Q: The target is hydrolase ydeN from Corynebacterium.

Target sequence: MHFYIVHGYQASPDSHWFPWLEQRLTADGQHAVHTIALPDPNAPKLDEWVEAILNEIGRPDSDTCIITHSLGGIALLHYLTALEGEWELPGLFIVSGFVEKLRVIPELDEFIGQAHVDLPAIKPHIAHTEVFVSTNDILVDPVLTQQLADALSATPITIHEAGHFLESDGYTEFPQLGERLTQWLRSL

Starting binder sequence: FDLSGMSEEEMIKTYRDIAENNKNPEIRERAQILLDAALKLLGNPAKFAEYKHYLEKALEDIEEEERQ

Computed backbone of the complex, before any changes:
Amino acid sequence: MHFYIVHGYQASPDSHWFPWLEQRLTADGQHAVHTIALPDPNAPKLDEWVEAILNEIGRPDSDTCIITHSLGGIALLHYLTALEGEWELPGLFIVSGFVEKLRVIPELDEFIGQAHVDLPAIKPHIAHTEVFVSTNDILVDPVLTQQLADALSATPITIHEAGHFLESDGYTEFPQLGERLTQWLRSL
Amino acid sequence: FDLSGMSEEEMIKTYRDIAENNKNPEIRERAQILLDAALKLLGNPAKFAEYKHYLEKALEDIEEEERQ
């Protein structure tokens, strides 16, 4: 598998649980992992993020799995919506994702408002989707992430009091995500 | 415009007043969401400090809309 991690607002490839997950997924030497370094993460622009995603992933295939966090989720879904022709995505793992504006972070309204996401159009290309929801996420209302899960016909995985899955929330490791990825890989 | 920053109590009081009394129902709903977020942060001063600038910016946006 080629794994891609798509980070969120104000993050980098070295943020939160991303390095831990990369080490976990590469431990047996059977997988490649790429955390995409998205441009200007403190002042993000949708077009620049989508271009970076396209340059790193190109077209998903039978060997591709994508993991998103927060704002990276809507950028990734926009990228999938813009794809033309044949593509397939074996796995999509969304952590605190959303496709609506965040009342707590109005500086992201332009980024979010420019996104075009057609979930009915992209869903048939995705073989497996899992969505992670934190019960006390203050930045991304859990209802928004639940609604995204429902639109993708995914059963949400609810994590009690995980905050926004940030390092400051204690998420330098993410064992629940790691276990789900292990189980999914065994099911292939 | 006040750069001294609002205390937690001042922020909660301001959002509650907007949520209860503003003439625009959409602004009342936005203020209620921000009030609920601020109330969840009261027991965690470090996390309140981390998220405070988002809450202050969101209030600033509401006040700017009202000036129009």
């Amino acid at each position: 598998m080629h794994f891609y991690i798509v980070h969120g607002y104000q993050a980098s490839p070295d943020s939160h649980w991303f390095p831990w997950l990369e080490q976990r997924l590469t431990a047996d030497g059977q997988h490649a992992v790429h955390t995409i370094a998205l441009p200007d993460p403190n002042a993000p622009k949708l077009d620049e993020w989508v271009e970076a995603i396209l340059n790193e992933i190109g077209r998903p295939d039978s060997d591709t799995c994508i993991i998103t966090h927060s704002l990276g989720g809507i950028a990734l879904l926009h990228y999938l919506t813009a794809l033309e022709g044949e593509w397939e995505l074996p796995g999509l793992f969304i952590v605190s994702g959303f496709v609506e504006k965040l009342r707590v972070i109005p500086e992201l309204d332009e980024f979010i408002g420019q996104a075009h996401v057609d979930l009915p159009a992209i869903k048939p290309h995705i073989a497996h989707t899992e969505v992670f929801v934190s019960t006390n996420d203050i930045l991304v209302d859990p209802v928004l992430t639940q609604q995204l899960a429902d639109a993708l016909s995914a059963t949400p995985i609810t994590i009690h009091e995980a905050g926004h899955f940030l390092e400051s929330d204690g998420y330098t490791e993410f064992p629940q995500l790691g276990e789900r990825l292990t189980q999914w890989l065994r099911s292939l | 415009f006040d750069l001294s920053g609002m205390s937690e109590e001042e922020m909660i009081k301001t959002y509650r007043d907007i949520a209860e009394n503003n003439k625009n129902p959409e602004i009342r709903e936005r203020a209620q969401i921000l009030l609920d977020a601020a109330l969840k942060l009261l027991g965690n001063p470090a996390k309140f400090a981390e998220y405070k600038h988002y809450l202050e910016k969101a209030l600033e946006d509401i006040e700017e809309e009202e000036r129009q």

A: Every structure and outcome here is computed by prediction, and none comes from a binding measurement.

Q: The first trial is E8D+L42R+A46L+K57R. Of these binder residues, only Lys57 reaches the target, grazing its Glu107. What happens?

A: Computed binding goes down sharply, and the binder has no reliable placement. Since three edits lie outside the contact surface, the contacts offer little explanation. The starting design remains the current lead.

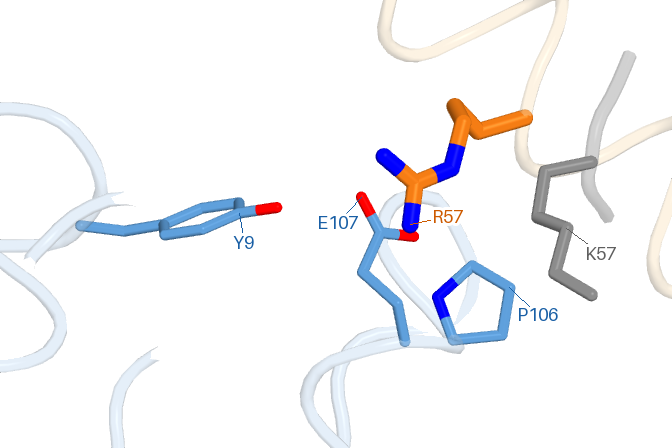
K57R near target Tyr9, Pro106 and Glu107, with the old side chain gray, the new one orange and target residues blue. Only one of the repeated predictions is pictured each time, with dashes for its possible hydrogen bonds; the text follows the consensus of the predictions, so the two can differ.

Q: Next is A58E. The binder's Ala58, in helix 3, rests against target Pro106.

A: The predicted effect is strongly negative, with no dependable pose, so the edit is dropped. A longer, charged side chain probably fits poorly where a methyl group meets the nonpolar proline ring.

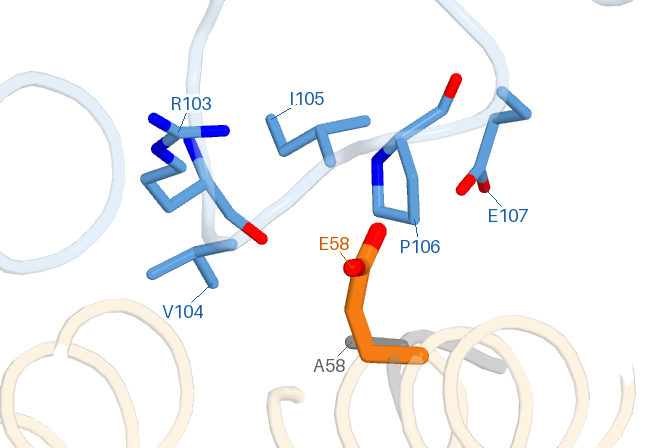
A58E laid onto the earlier pose, beside target residues Arg103 to Glu107.

Q: What about K57F, replacing the binder lysine that grazes target Glu107?

A: Predicted affinity is higher, and this becomes the current lead. Phe57 packs against target Pro106 and Glu107. A flat aromatic ring likely covers the proline and the glutamate's carbon stem better than a flexible lysine does.

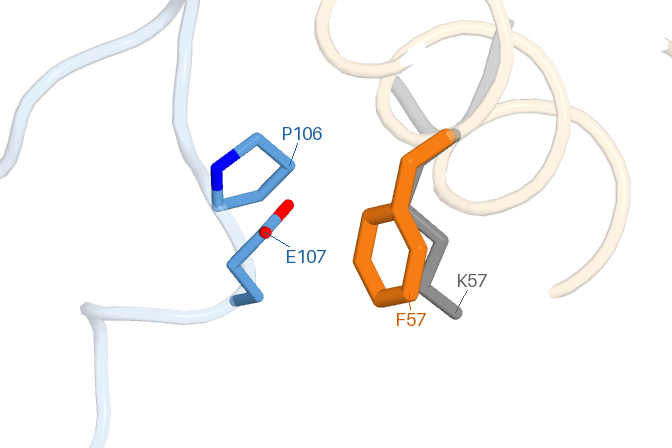
K57F with target Pro106 and Glu107.

Q: Then Y54H+L55F+E65A, all in helix 3. Binder Tyr54 lies against the target's Tyr9, Ile105, Glu107 and Leu139 and hydrogen-bonds to its Gln10. Binder Leu55 brushes target Val104, and Glu65 has no steady partner.

A: Computed binding goes up, and all three edits are kept. His54 stays against target Tyr9 and hydrogen-bonds to target Glu107, while binder His53 picks up the bond to Gln10. Phe55 only brushes Val104, and Ala65 makes no steady contact. Binder Arg30 also eases away from the like-charged target Arg103. The new polar pairings may help, but no edit is tested alone.

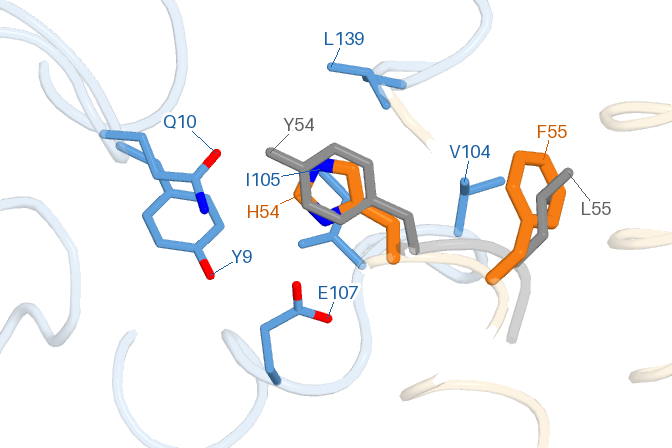
Y54H and L55F among target Tyr9, Gln10, Val104, Ile105, Glu107 and Leu139.

Q: How does R30W+L34N fare in helix 2? Binder Arg30 now just skims target Arg103, and binder Leu34 sits against target Val104.

A: Predicted affinity is far lower, no pose is trustworthy, and the pair is set aside. Losing leucine's hydrophobic contact could matter, though this trial cannot separate the two edits.

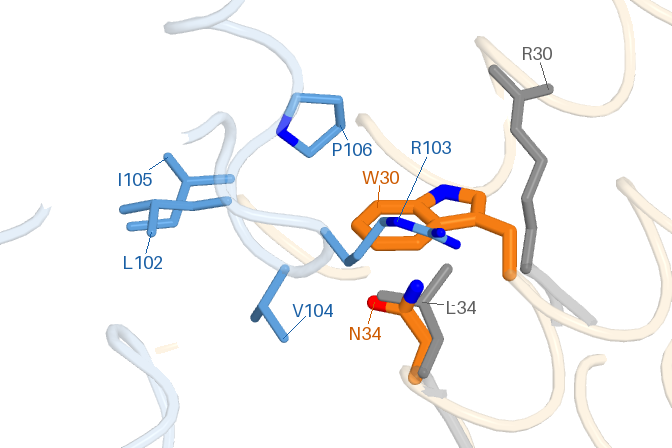
L34N and R30W laid onto the earlier pose, beside target residues Leu102 to Pro106.

Q: Next comes A37F+K40L+F57W. Binder Ala37 lightly touches target Val104 and Ile138, binder Lys40 leans on Ile138, and binder Phe57 covers target Pro106 and Glu107.

A: The predicted effect is heavily negative, leaving the placement uncertain and the current lead unchanged. Larger rings at binder positions 37 and 57 may crowd the interface, but the loss of the lysine could also contribute.

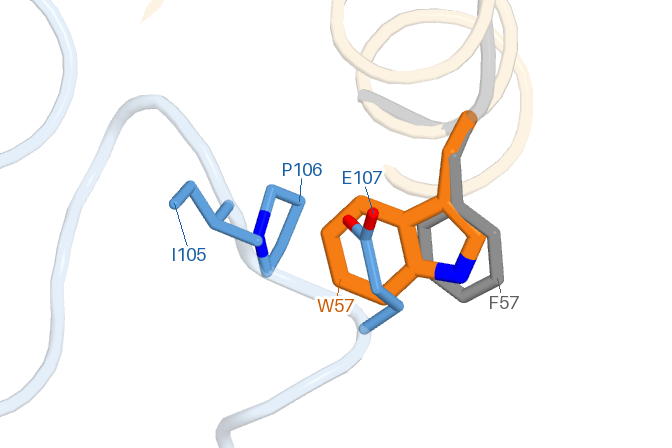
F57W laid onto the earlier pose, with target Ile105, Pro106 and Glu107.

Q: And E29D+R30W+L34N? Binder Glu29 and Arg30 both skim target Arg103, while binder Leu34 contacts target Val104.

A: Computed binding goes down steeply, again without a settled pose, and nothing is kept. Shortening the acid at binder position 29 does not rescue the other two edits.

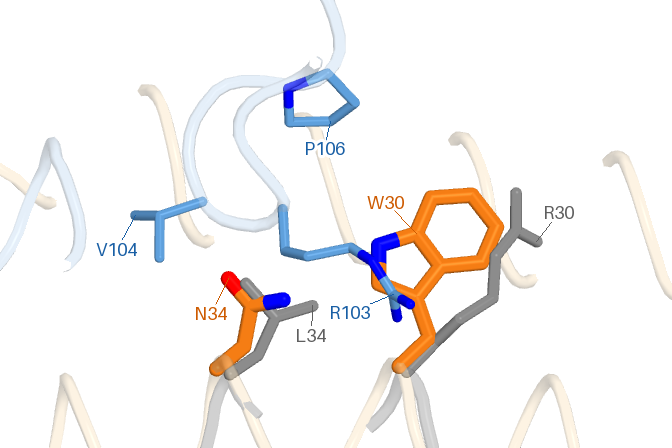
L34N and R30W laid onto the earlier pose, with target Arg103, Val104 and Pro106.

Q: What does L34N do alone, replacing the binder leucine against target Val104?

A: Predicted affinity is much lower, so Leu34 stays. Asn34 still meets Val104 and hydrogen-bonds to the backbone of target Arg103, but binder Arg30 moves back against that positive side chain. In this design, the new bond apparently cannot offset the reduced hydrophobic surface and the charge repulsion.

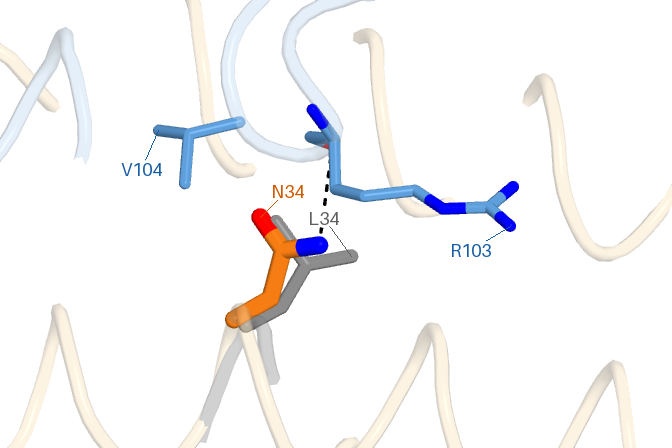
L34N with target Arg103 and Val104.

Q: F57K puts lysine back in place of the binder ring on target Pro106 and Glu107. What follows?

A: The predicted effect is negative, and Phe57 is retained. Lys57 makes only glancing contact with those two residues. Binder His54 gains packing on target Val104, but binder Tyr51 loses target Leu166, binder His53 loses its bond to target Gln10, and binder Arg30 approaches target Arg103 again. The ring may therefore steady the wider interface too.

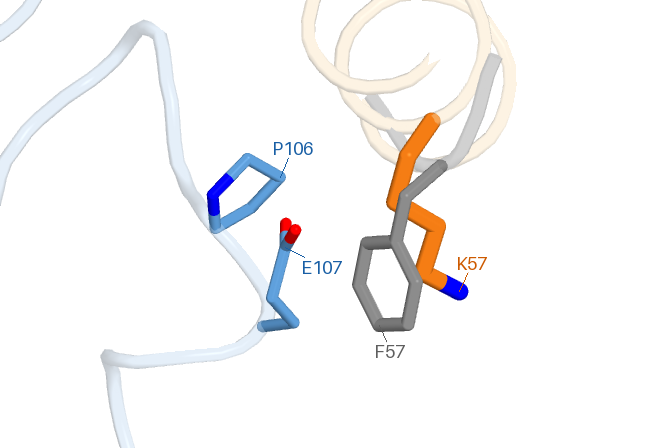
F57K with target Pro106 and Glu107.

Q: Now L34R+A37L. Both binder residues meet target Val104, Leu34 firmly and Ala37 lightly, and Ala37 also grazes target Ile138.

A: Computed binding goes down a long way, with no credible pose, so both are discarded. Arginine would bring positive charge near target Arg103, and leucine may be too large for the alanine's space. Either could be responsible.

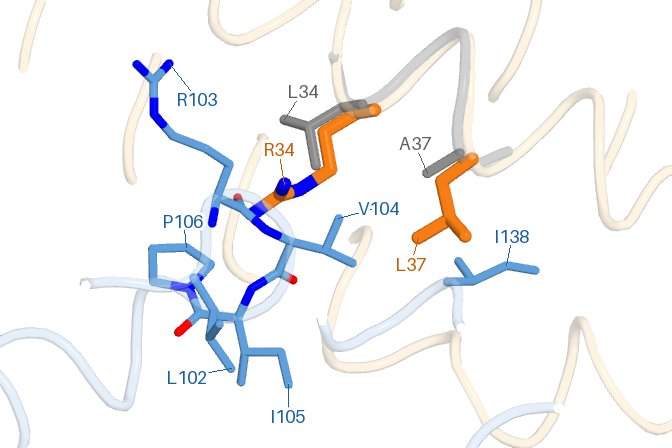
L34R and A37L laid onto the earlier pose, with target Leu102 to Pro106 and Ile138.

Q: What about K40V+K47I+F57M? Binder Lys40 rests on target Ile138. Binder Lys47 hydrogen-bonds to target Ser168 and forms a salt bridge with target Asp169. Binder Phe57 lies over target Pro106 and Glu107.

A: Predicted affinity is far lower, the placement is unresolved, and the current lead stands. Isoleucine can make neither of Lys47's polar interactions, a plausible cost, although two packing contacts change at the same time.

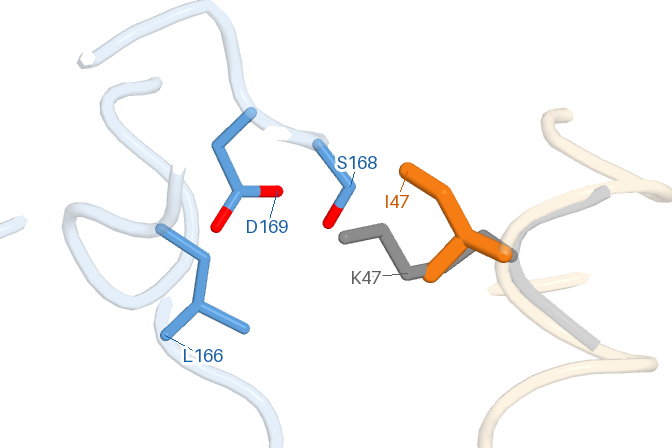
K47I laid onto the earlier pose, with target Leu166, Ser168 and Asp169.

Q: Next is N22A+R30W+I33Y+A38L. Binder Arg30 skims target Arg103, and binder Ile33 packs against it. Asn22 and Ala38 have no steady target partners.

A: The predicted effect is positive, and all four edits enter the current lead. Trp30 packs on target Arg103 and Pro106 and hydrogen-bonds to the Arg103 backbone. Tyr33 lies against target Arg103 and Val104 and hydrogen-bonds to target Asp141. Binder His54 also gains contact with Val104, while Ala22 and Leu38 stay off the interface. Aromatic rings likely suit an arginine better than another positive charge does, but the credit belongs to the group.

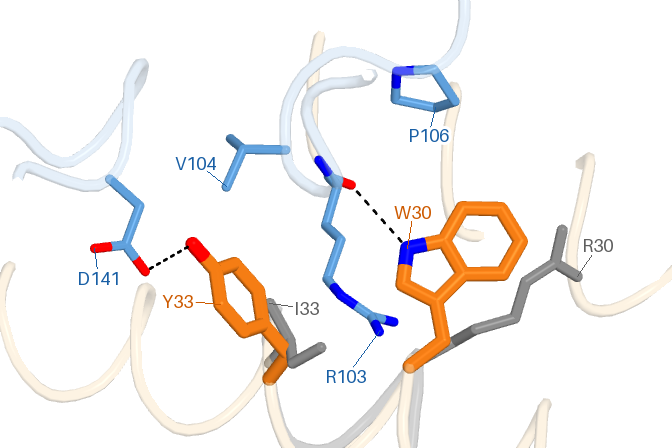
I33Y and R30W with target Arg103, Val104, Pro106 and Asp141.

Q: Then N24D+D61E. Binder Asn24 is in a loop with no steady target contact, and binder Asp61 just reaches target Pro106.

A: Computed binding goes up, so both are carried forward. Neither Asp24 nor Glu61 holds a steady contact with the target, so the contacts do not explain the gain.

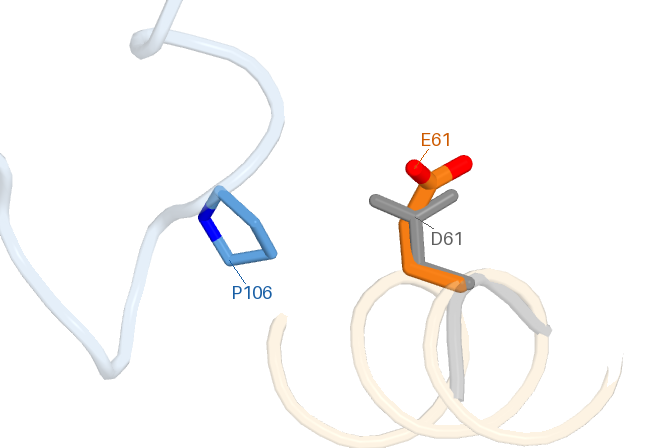
D61E with target Pro106.

Q: How about Y33F+L34G+K40H+K47R? Binder Tyr33 contacts target Arg103, Val104 and Asp141, and binder Leu34 meets Val104. Binder Lys40 rests on target Ile138, and binder Lys47 pairs with target Ser168 and Asp169.

A: Predicted affinity is much lower, no pose is convincing, and the set is rejected. Phenylalanine lacks the hydroxyl that bonds to Asp141, while glycine removes a packing side chain and tends to loosen helices. Both are plausible costs, but neither is isolated.

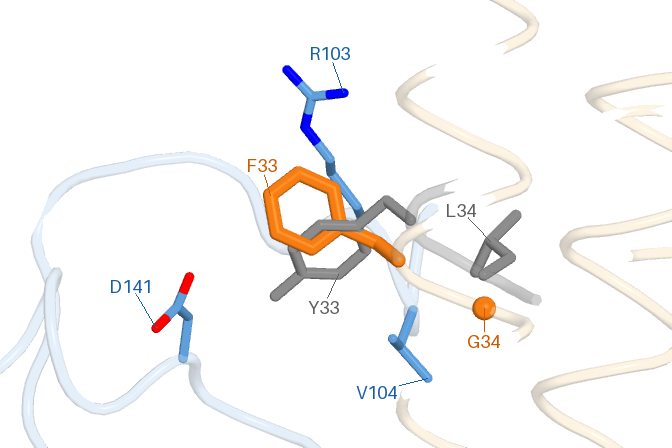
Y33F and L34G with target Arg103, Val104 and Asp141.

Q: Next, E29D+E56A+E60K. Binder Glu29 now forms a salt bridge with target Arg103, while Glu56 and Glu60 have no steady target contact.

A: Computed binding is about unchanged, and the current lead stays. Asp29 keeps the salt bridge, though binder Trp30 loses its packing on Arg103. Ala56 and Lys60 remain off the interface. Either acid seems able to supply the negative charge here.

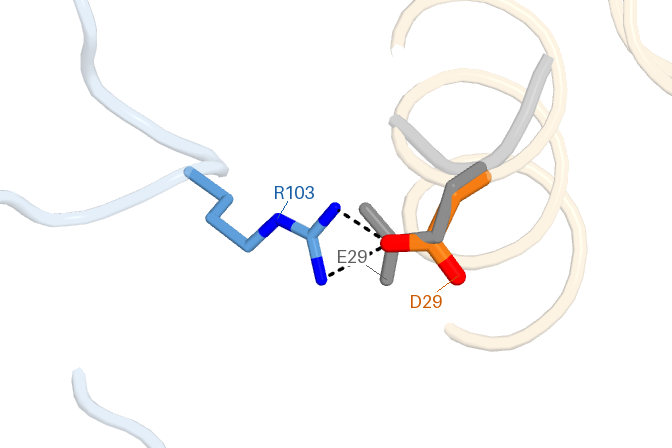
E29D with target Arg103.

Q: What of E29T+L34F+A37V+F57H? Binder Glu29 pairs with target Arg103, and binder Leu34 meets target Val104. Binder Ala37 grazes Val104 and target Ile138, and binder Phe57 covers target Pro106 and Glu107.

A: The predicted effect is strongly negative, and none is kept. Phe34 packs on Arg103 and Val104, Val37 on Val104 and Ile138, and binder Glu61 on Pro106. However, Thr29 loses the salt bridge, and His57 keeps only Pro106. Binder Trp30 loses both its backbone bond and Pro106, and binder Tyr33 loses target Asp141. The added bulk may displace helix 2 from its more specific interactions.

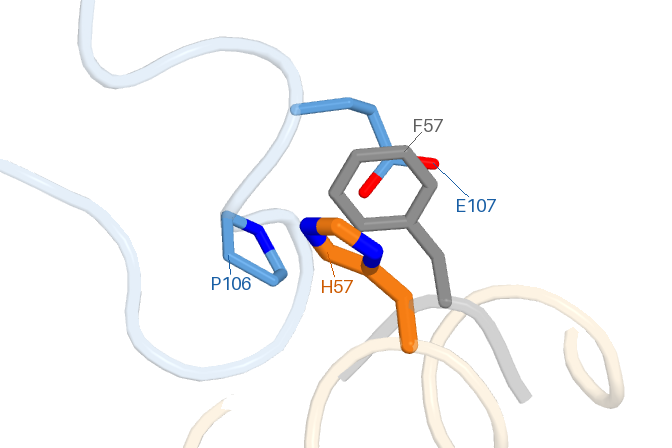
F57H with target Pro106 and Glu107.

Q: L34N returns, now with Trp30 and Tyr33 in the binder. Leu34 still sits against target Val104.

A: Predicted affinity stays roughly level, and the current lead keeps Leu34. Asn34 again meets Val104 and bonds to the backbone of target Arg103, while binder His54 loses its Val104 contact. The same edit was very costly earlier. Perhaps the neighbouring rings now hold this patch, with no Arg30 left to repel Arg103.

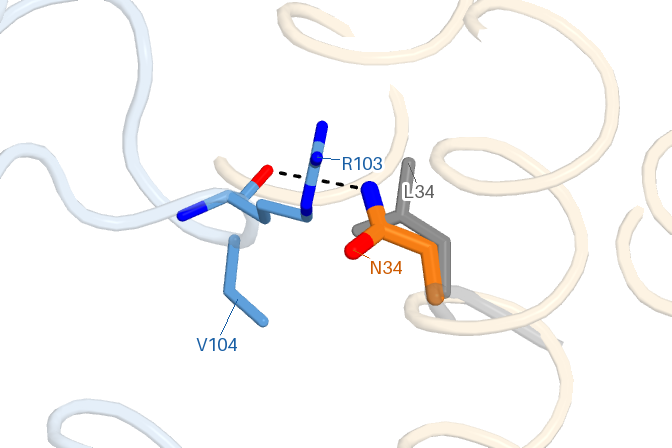
L34N with target Arg103 and Val104.

Q: And E29A+K47M+Y51F+A58N? Binder Glu29 pairs with target Arg103, and binder Lys47 with target Ser168 and Asp169. Binder Tyr51 packs on target Ile138 and Leu139, and binder Ala58 on target Pro106.

A: Computed binding goes down sharply, no reliable pose emerges, and the edits are dropped. Removing both salt bridges and placing a larger polar group against the proline could each hurt, but their shares are unknown.

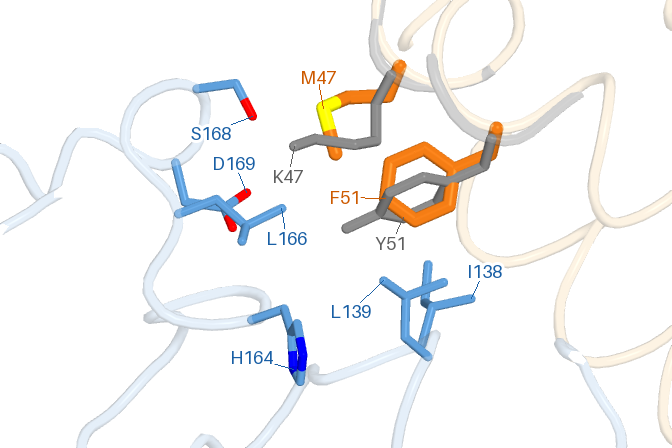
Y51F and K47M laid onto the earlier pose, with target Ile138, Leu139, His164, Leu166, Ser168 and Asp169.

Q: Which design is best overall?

A: The one carrying N22A+N24D+R30W+I33Y+A38L+Y54H+L55F+K57F+D61E+E65A. Its predicted affinity is far higher than the starting design's, and its interface is modelled with confidence.

Final binder sequence: FDLSGMSEEEMIKTYRDIAENAKDPEIREWAQYLLDALLKLLGNPAKFAEYKHHFEFALEEIEEAERQ

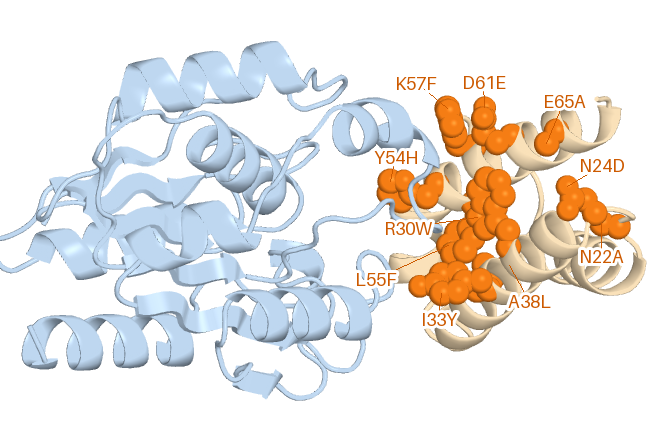
The final complex, with the target pale blue, the binder pale orange and side chains that differ from the start as orange spheres.

Q: What does this target want from a binder?

A: The predictions favor covering the target's stretch from Arg103 to Glu107 with two helices. In binder helix 2, that means an acid at 29 to pair with Arg103, and aromatic hydrogen-bond donors at 30 and 33 to reach the Arg103 backbone and target Asp141. Leucine at 34 suits Val104, with asparagine tolerated only in the later design bearing those rings.

In binder helix 3, the predictions favor phenylalanine at 57 and a small alanine at 58 over Pro106, the preferences best supported by single edits. His54 bonds to Glu107, and Phe55 packs on Val104. Binder Lys40 and Tyr51 cover target Ile138, with Tyr51 also on Leu139. Binder Lys47 and Glu50 bond to target Ser168, and Lys47 pairs with target Asp169.

The predictions disfavor glutamate at binder position 58 and, more tentatively, positive charge beside target Arg103. Every variant that enlarges binder Ala37 or replaces Lys40 or Lys47 has much lower computed binding, though always alongside other edits, so those positions are best left alone until tested singly.